# Side-chain changes in a minibinder against PurQ

The target is phosphoribosylformylglycinamidine synthase subunit PurQ from Alphaproteobacteria.

Target sequence: MQYLGFLFGDYLRVGAIAANSPICNSIISHAERGGYIVGICNGFQILTETGLLPGALLRNSGLKYICKTVDLNVETANSIFTNKYNLSNVIRLPIAHHDGNYNADVSDIEKMRDQDLIAFSYCDNPNGSIENIAGILSSNRRVLGMMPHPERASEKAHGNLDGVGFFKGLVEAVSTT

Starting minibinder sequence: MKIKDFDDDLLIISDIDEPDPDPDAELGEDEVKLYPRKEEDDGTRILEFKHDGERYRAVLLAV

This is the structural model for those sequences.
């Protein structure tokens, strides 16, 4: 049954499309052409709303806005988004959200496990996300949705350079012949 | 693929928590910065990353 609680004054970025409908069509068309997409935080929410990624982002289990750096496991190195990270390493990325509680049906979770589509997981789950999931890949591995912000961990700040590896991987993927 | 910019095939979608940087701001090695792409109300930015002296760009859709 489709959840329709967003039809009136509850049109919310938390569970509804945060952008105009033409934006969603452009995103879907980009993916259909085989393009690469990274949806970060609100972008991850949009990717689930378009159906390019399974599940939904719900209100944090503690019902509070969370703004902090979290420890993450890298769950697969089999993608351009993660292949610069070592699977034995914990990386640290900032989060800043009120609706970061990822949820999906059991069948979607089983499929993601079977196809190695979970990219990141929380070491200490901050928001209630099912199975500590912090980021996931589409079946063709060209669409990544994640709650942490690698673009905010790519400066000289102590302990916040773990996002640089993310962008280095992207550079190598598009620069090779 | 031999390109200096991120391919047009890469789209980044994120919320923006900071004001746009000065369009003339320098981009240092191994830094990521957002730059204006168009005048107001576009909803897009250019994400740039500098690595080994080369600039790499992707369209960032700000939501």
């Amino acid at each position: 049954m489709q959840y329709l609680g967003f039809l009136f004054g509850d049109y919310l970025r938390v569970g509804a499309i945060a952008a105009n409908s033409p934006i969603c069509n452009s995103i879907i068309s980009h993916a259909e052409r085989g393009g690469y997409i990274v949806g970060i935080c609100n972008g991850f929410q949009i990717l689930t709303e378009t159906g390019l990624l399974p599940g939904a982002l719900l209100r944090n289990s503690g019902l509070k806005y969370i703004c902090k750096t979290v420890d993450l496991n890298v769950e697969t190195a089999n993608s351009i988004f993660t292949n610069k990270y070592n699977l034995s390493n914990v990386i640290r990325l900032p989060i800043a959200h009120h609706d970061g509680n990822y949820n999906a049906d059991v069948s979607d979770i089983e499929k993601m496990r079977d196809q190695d589509l979970i990219a990141f997981s929380y070491c200490d789950n901050p928001n209630g996300s099912i199975e500590n999931i912090a980021g996931i890949l589409s079946s063709n591995r060209r669409v990544l949705g994640m709650m942490p912000h690698p673009e905010r961990a790519s400066e000289k700040a102590h302990g916040n350079l773990d996002g640089v590896g993310f962008f280095k991987g992207l550079v190598e993927a598009v620069s090779t012949t | 693929m031999k390109i200096k910019d991120f391919d047009d095939d890469l789209l980044i979608i994120s919320d923006i928590d900071e004001p746009d940087p000065d369009p003339d701001a320098e981009l240092g090695e191994d830094e990521v910065k957002l730059y204006p792409r168009k005048e107001e109300d576009d909803g897009t930015r250019i994400l740039e990353f500098k690595h080994d002296g080369e600039r790499y760009r992707a369209v960032l859709l700000a939501v």

All structures and binding effects here are model predictions, so experiments might show something different.

## The loops flanking the binder's second strand

Step 1 is p.Asp15Thr. Binder Asp15 lies against target Cys41 and Asn42, hydrogen-bonds to the Asn42 backbone, and holds target Arg152 through a salt bridge and a backbone hydrogen bond. Predicted affinity decreases sharply relative to the starting design. The variant has no reliable placement on the target, plausibly because neutral, branched threonine cannot replace the carboxylate.

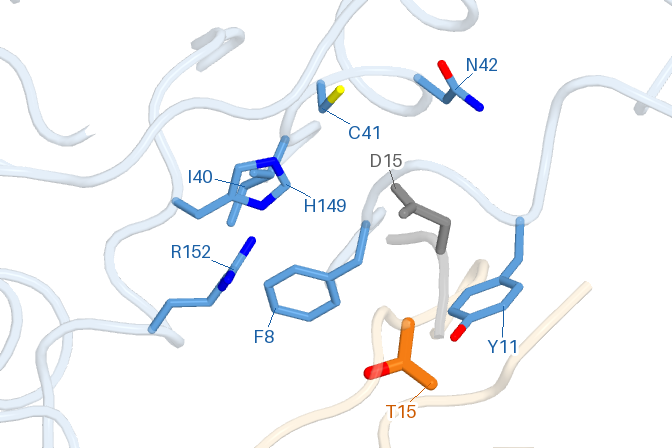
The change p.Asp15Thr, with the old side chain in gray, the new one in orange, and target residues including Cys41, Asn42 and Arg152 in blue. In every panel, a dashed line is a polar contact in that particular model; the text counts only contacts that most of the models share.

Step 2, p.Phe6Leu, alters a binder loop residue resting on target helix residues Leu170 and Val171. It scores above the starting design and becomes the running best. Leu6 touches target Val171, Val174 and Ser175, and the binder shifts: its Asp9, Leu11 and Tyr56 reach target Val174, Ile27 and Ser175, respectively, while its Ile13 leaves target Ile37. The smaller hydrophobic side chain may let the binder settle more comfortably along the helix.

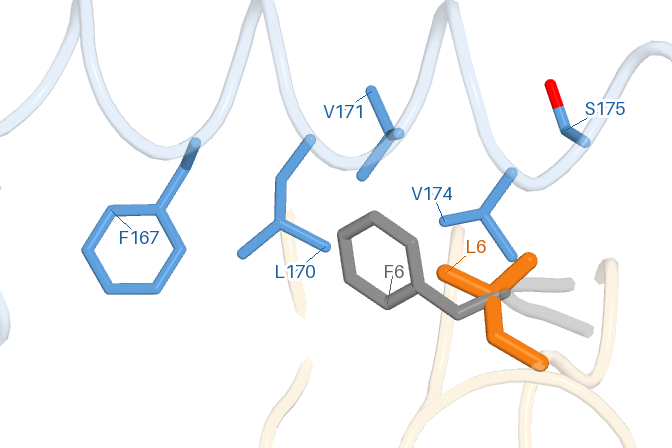
The change p.Phe6Leu beside target Leu170, Val171, Val174 and Ser175.

Step 3 is p.Asp15Ser, at the aspartate linking target Cys41, Asn42 and Arg152. The calculation strongly disfavors it against the running best. Ser15 still touches Asn42, but the hydrogen bonds and salt bridge are gone. Together with the threonine result, this suggests that a hydroxyl is a poor substitute for the negative charge.

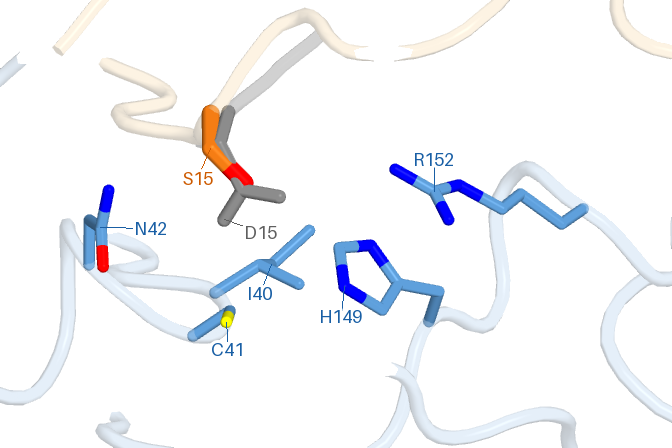
The change p.Asp15Ser near target Cys41, Asn42 and Arg152.

## The binder's sheet and its paired edge

Step 4 combines p.Glu31Tyr/p.Phe49Met. Binder Glu31 sits against the like-charged target Glu155, while binder Phe49 covers target helix residues Val164, Phe167, Lys168 and Val171. The pair scores far below the running best. Tyr31 only grazes target Ser154, Met49 keeps just Phe167 and Val171, and binder Asp30 loses its salt bridge to Lys168. Thinner coverage of the helix is a likely cost, though either change could be responsible.

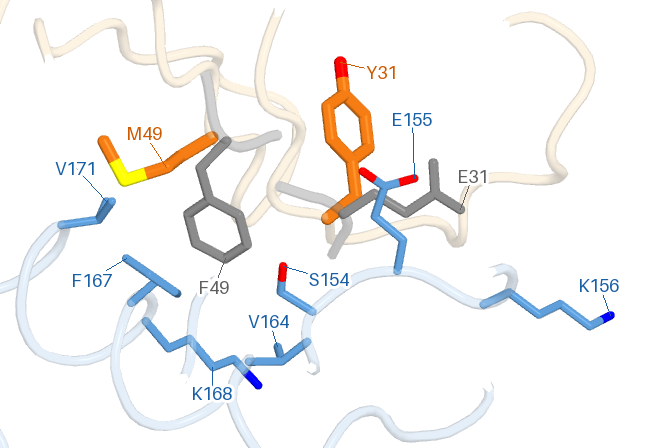
The changes p.Glu31Tyr/p.Phe49Met with target Ser154, Glu155, Phe167 and Val171.

Step 5, p.Leu10Trp/p.Ile13Gln, falls on the binder's second strand, which pairs with a target strand. Binder Leu10 touches target Tyr36 and Leu170; binder Ile13 touches target Ile27 and Gly43 and shares backbone hydrogen bonds with Val38 and Ile40. Predicted affinity decreases greatly, and no dependable complex emerges. Tryptophan may be too bulky, or glutamine too polar for a hydrophobic site.

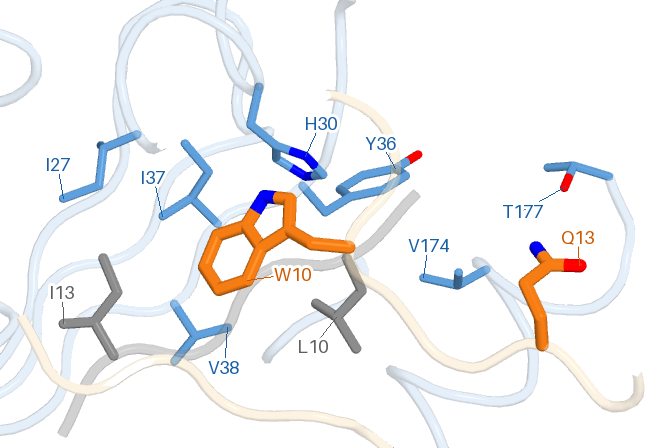
The p.Leu10Trp/p.Ile13Gln variant overlaid on the earlier design's pose, with target Ile27, Tyr36 and Val38.

Step 6 makes the single change p.Phe49Arg, replacing the binder ring that spans target Val164, Phe167, Lys168 and Val171. This is heavily disfavored by the calculation, which cannot place the binder with confidence. A positive charge probably suits neither the hydrophobic patch nor the neighboring lysine.

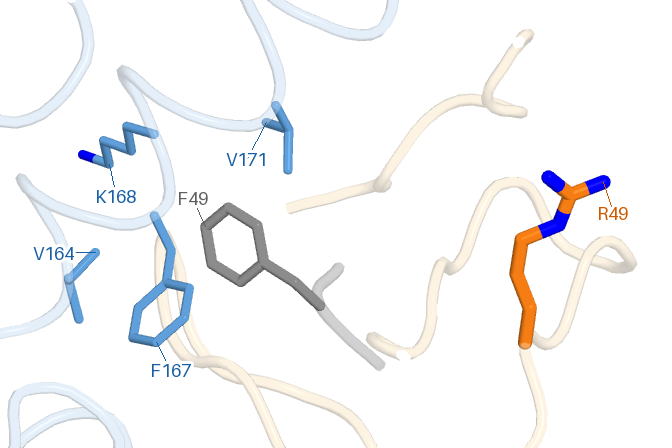
The p.Phe49Arg variant overlaid on the earlier design's pose, with target Val164, Phe167, Lys168 and Val171.

Step 7 is p.Ile13Val/p.Lys33Arg. Binder Ile13 faces target Ile27 and Gly43, and binder Lys33 forms a salt bridge with target Glu155. Predicted affinity increases, and both changes join Leu6 in the running best. Val13 keeps the same packing and backbone pairing, while Arg33 retains the bridge and also lies against Glu155. Nearby, binder Glu31 and Val32 gain hydrogen bonds to target Lys156 and Ser154, respectively, although binder Val63 loses one to target Asn42. Arginine's broad charged group may steady this target loop, or valine may fit more easily; neither change is tested alone.

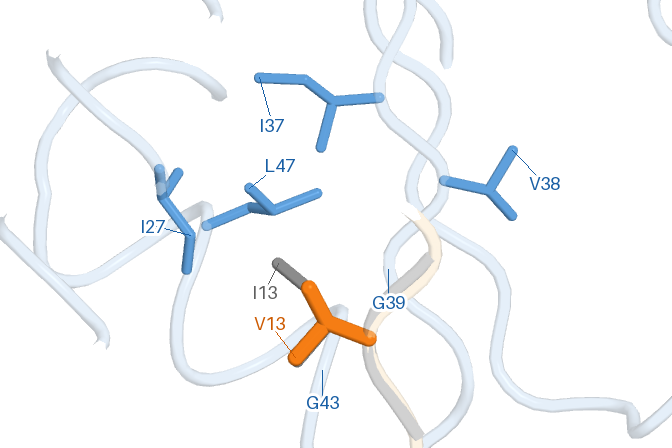
The change p.Ile13Val among target Ile27, Val38 and Gly43.

## Around the target's C-terminal helix and Arg152

Step 8 brings p.Asp9Lys/p.Asp17Ser to the binder's loops. Asp9 pairs its backbone with target Tyr36 and touches target Val174, while Asp17 only brushes target Arg152. The variant scores below the running best. Lys9 preserves the old contacts and Ser17 gains a hydrogen bond to Arg152, though binder Phe49 loses target Val164. These contacts offer no clear explanation, but removing negative charge near the arginine might matter.

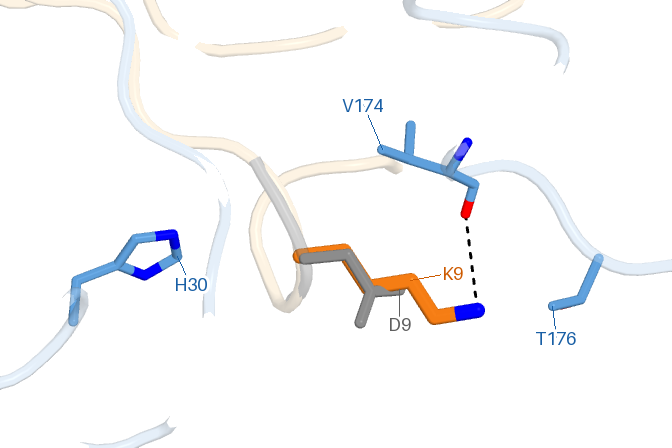
The change p.Asp9Lys near target His30, Val174 and Thr176.

In step 9, p.Tyr56Trp enlarges a ring on the binder's fifth strand that leans on target Val171 and Ser175. A large decrease in predicted affinity follows. Trp56 touches the same residues, but binder Leu6 loses Val171 and binder His51 loses its hydrogen bond to target Glu172. The larger ring may disturb its neighbors along the helix.

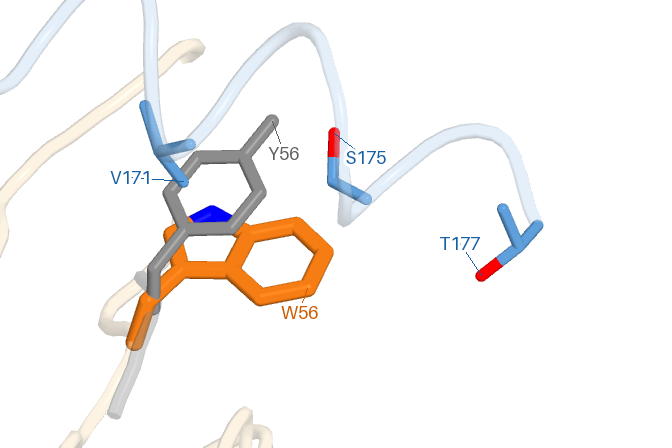
The change p.Tyr56Trp beside target Val171, Ser175 and Thr177.

Step 10 is p.Asp9Lys/p.Asp30Asn. Binder Asp9 contacts target Tyr36 and Val174, and binder Asp30 forms a salt bridge with target Lys168. The calculation strongly disfavors the combination. Lys9 adds hydrogen bonds to target His30 and Val174, but Asn30 barely reaches the target and the bridge disappears. Since asparagine is close to aspartate in size, and the other Lys9 variant suffers less, the lost charge at position 30 is the likelier cause, though it is not isolated.

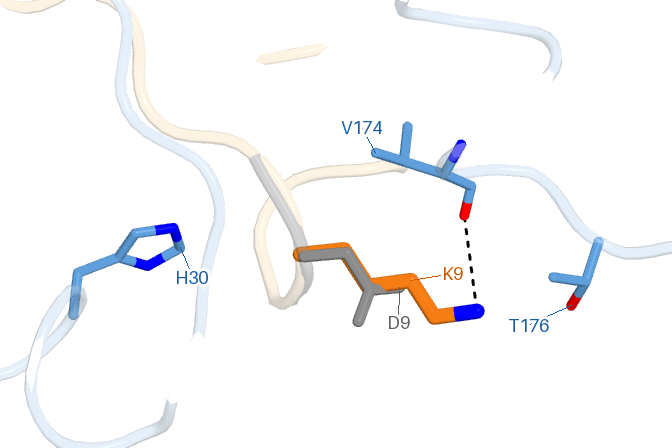
The change p.Asp9Lys with target His30, Val174 and Thr176.

Step 11, p.Glu18Ser/p.Glu29Asp, shortens two binder loop residues. Glu18 rests against target Arg152, whereas Glu29 has no lasting target contact. The result scores well below the running best. Ser18 scarcely meets Arg152, Asp29 remains out of contact, and packing is lost between binder Ser14 and target Ile40 and between binder Phe49 and target Val164. Removing an acidic neighbor of Arg152 may contribute.

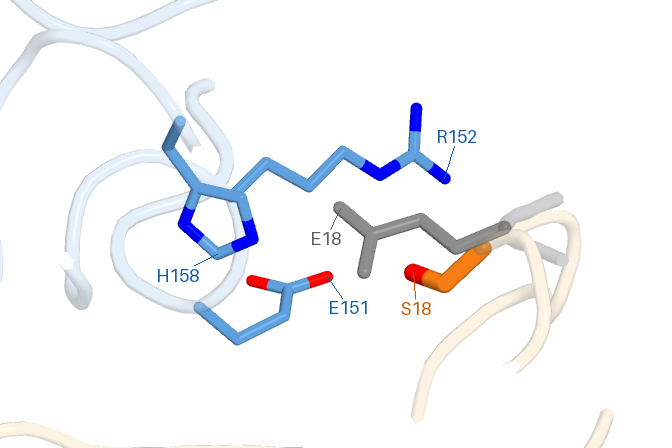
The change p.Glu18Ser near target Glu151, Arg152 and His158.

## Across the face of the binder's sheet

Step 12 introduces p.Leu10Glu/p.Val63Ala. Binder Leu10 lies on target Tyr36 and Leu170, and the binder's terminal Val63 nestles against target Ile23, Asn42 and Ile46. Predicted affinity decreases steeply, leaving no trustworthy bound arrangement. Putting a charge on one hydrophobic patch and trimming the contact with another could each be costly.

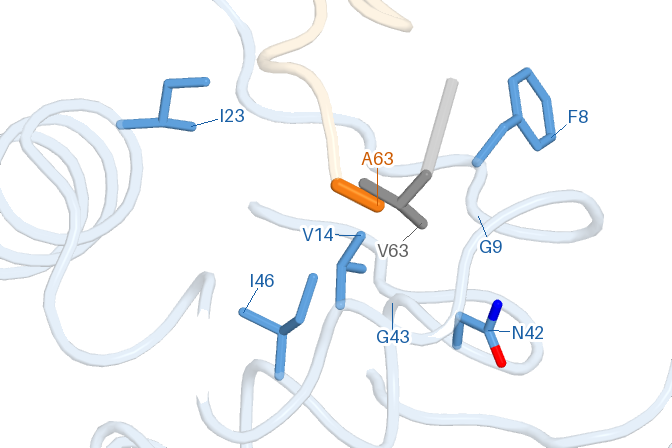
The change p.Val63Ala among target Ile23, Asn42 and Ile46.

Step 13 is p.Arg33Tyr/p.Leu47Phe. Binder Arg33 pairs with target Glu155, and binder Leu47 touches target Phe167. This variant is disfavored by a wide margin in the calculation. Tyr33 makes no stable contact, Phe47 still meets only Phe167, and binder Ser14 and Asp15 lose hydrogen bonds to target Glu151 and Arg152, respectively. The missing salt bridge may hurt, as may displacement by the larger ring at position 47.

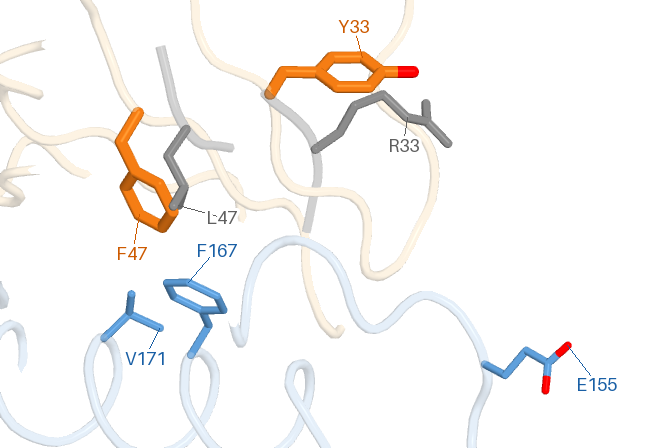
The changes p.Arg33Tyr/p.Leu47Phe with target Glu155, Phe167 and Val171.

Step 14 makes p.Asp8Met/p.Leu11Met. Binder Asp8 skims target His30, while binder Leu11 sits on target Ile27 and His30 and pairs its backbone with Tyr36 and Val38. The design scores far below the running best. Met11 keeps those contacts and Met8 reaches target Val174, but the binder shifts, taking its Leu6 and Asp9 off Val174 and breaking the bond from its Ser14 to target Glu151. The new hydrophobic contact seems to come at the expense of existing ones.

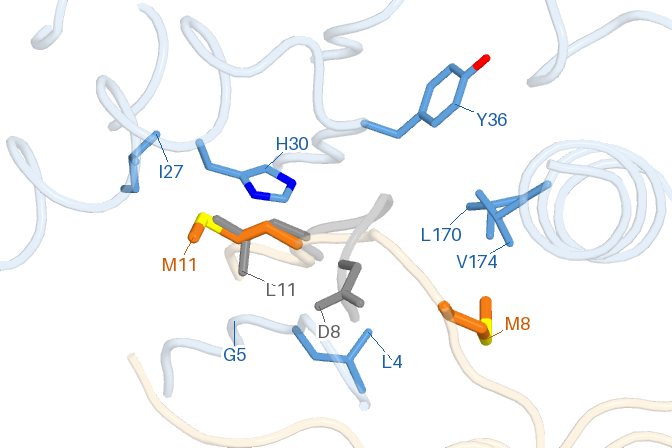
The changes p.Asp8Met/p.Leu11Met near target Ile27, His30, Tyr36 and Val174.

Step 15 is p.Glu31Asp/p.His51Trp. Binder Glu31 lies by target Glu155 and hydrogen-bonds to the backbone of target Lys156; binder His51 touches target Lys168 and hydrogen-bonds to Glu172. The calculation heavily disfavors the pair and finds no convincing docked position. Aspartate may be too short to reach Lys156, or tryptophan too large for the histidine's polar site.

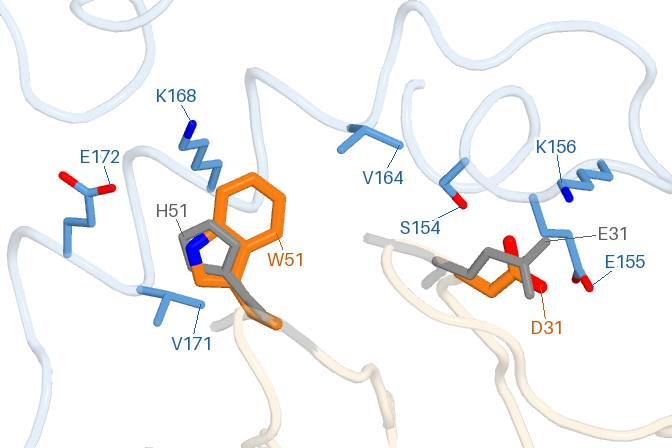
The changes p.Glu31Asp/p.His51Trp with target Glu155, Lys156, Lys168 and Glu172.

## The margins of the interface

Step 16, p.Ile16Pro, affects a binder loop residue that only lightly touches target Arg152. Predicted affinity decreases drastically, and the binder's placement becomes uncertain. Proline restricts the backbone and lacks an amide hydrogen, so it may distort the loop that presents the adjacent Asp15.

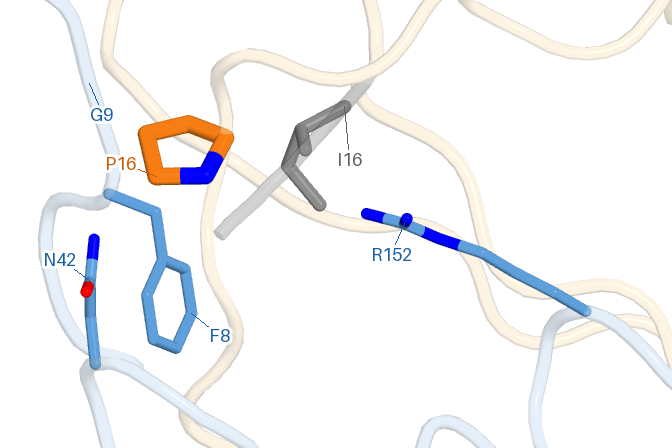
The change p.Ile16Pro near target Phe8, Asn42 and Arg152.

Step 17 is p.Ala62Ile, at a position on the binder's fifth strand with no persistent target contact. It scores below the running best. Ile62 also stays clear of the target, yet binder Asp15 loses its salt bridge to target Arg152 and binder Leu6 leaves target Val171. The effect appears indirect, and the local contacts do not explain it.

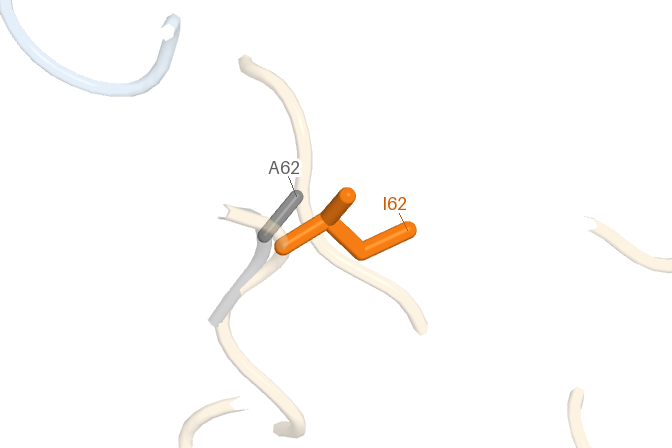
The change p.Ala62Ile, with no target residue close enough to be drawn.

Step 18 combines p.Leu6Ile/p.Leu34Ala. Binder Leu6 touches target Val171, Val174 and Ser175, and binder Leu34 rests on target Glu151. The calculation strongly disfavors this variant. Ile6 retains only Val174, Ala34 falls out of contact, and binder Asp15 loses its salt bridge and backbone hydrogen bond to target Arg152. Isoleucine's branching near the backbone may fit the helix less well, and alanine may leave the target loop unsupported, but their shares cannot be separated.

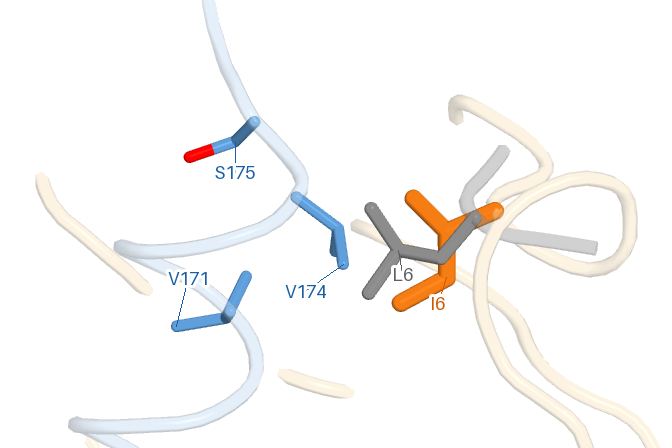
The change p.Leu6Ile beside target Val171, Val174 and Ser175.

## The whole interface

The best design overall comes from step 7 and carries p.Phe6Leu/p.Ile13Val/p.Lys33Arg. It scores far above the starting design, and its interface is predicted with confidence.

Final sequence: MKIKDLDDDLLIVSDIDEPDPDPDAELGEDEVRLYPRKEEDDGTRILEFKHDGERYRAVLLAV

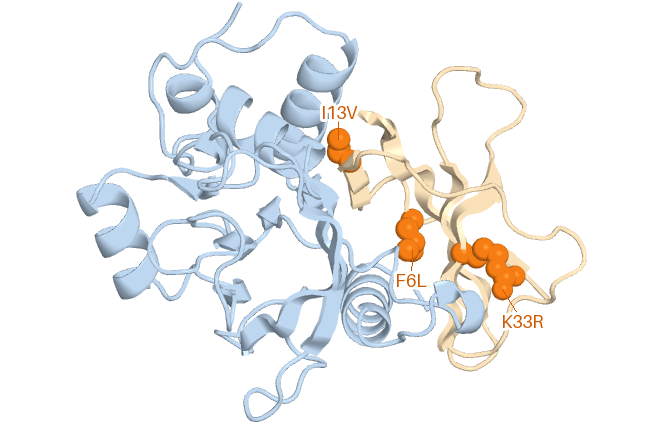
The final complex, with the target in pale blue, the binder in pale orange, and side chains that differ from the start as orange spheres.

The predictions favor a binder whose residues 9, 11 and 13 pair through their backbones with the target strand from Tyr36 to Ile40, supported by the aliphatic side chains of binder Leu10, Leu11 and Val13. Against the target's C-terminal helix, they favor Leu6, Phe49 and Tyr56 on the binder. Leucine at position 6 is the only gain traced to a single change, since Val13 and Arg33 arrive together.

Around this hydrophobic center, the predictions favor complementary charges. The clearest case is binder Asp15 with target Arg152, while combined changes also support binder Asp30 with target Lys168 and binder Arg33 with target Glu155.

In the binder, they disfavor small neutral replacements for Asp15, arginine at position 49, proline at 16, and extra bulk at 56 or 62. Less directly, they argue against polar side chains at 10 and 13 and against trimming Glu18, Leu34 or Val63. Variants that gain a new contact while loosening the established salt bridges and helix packing generally fare worse in the calculation.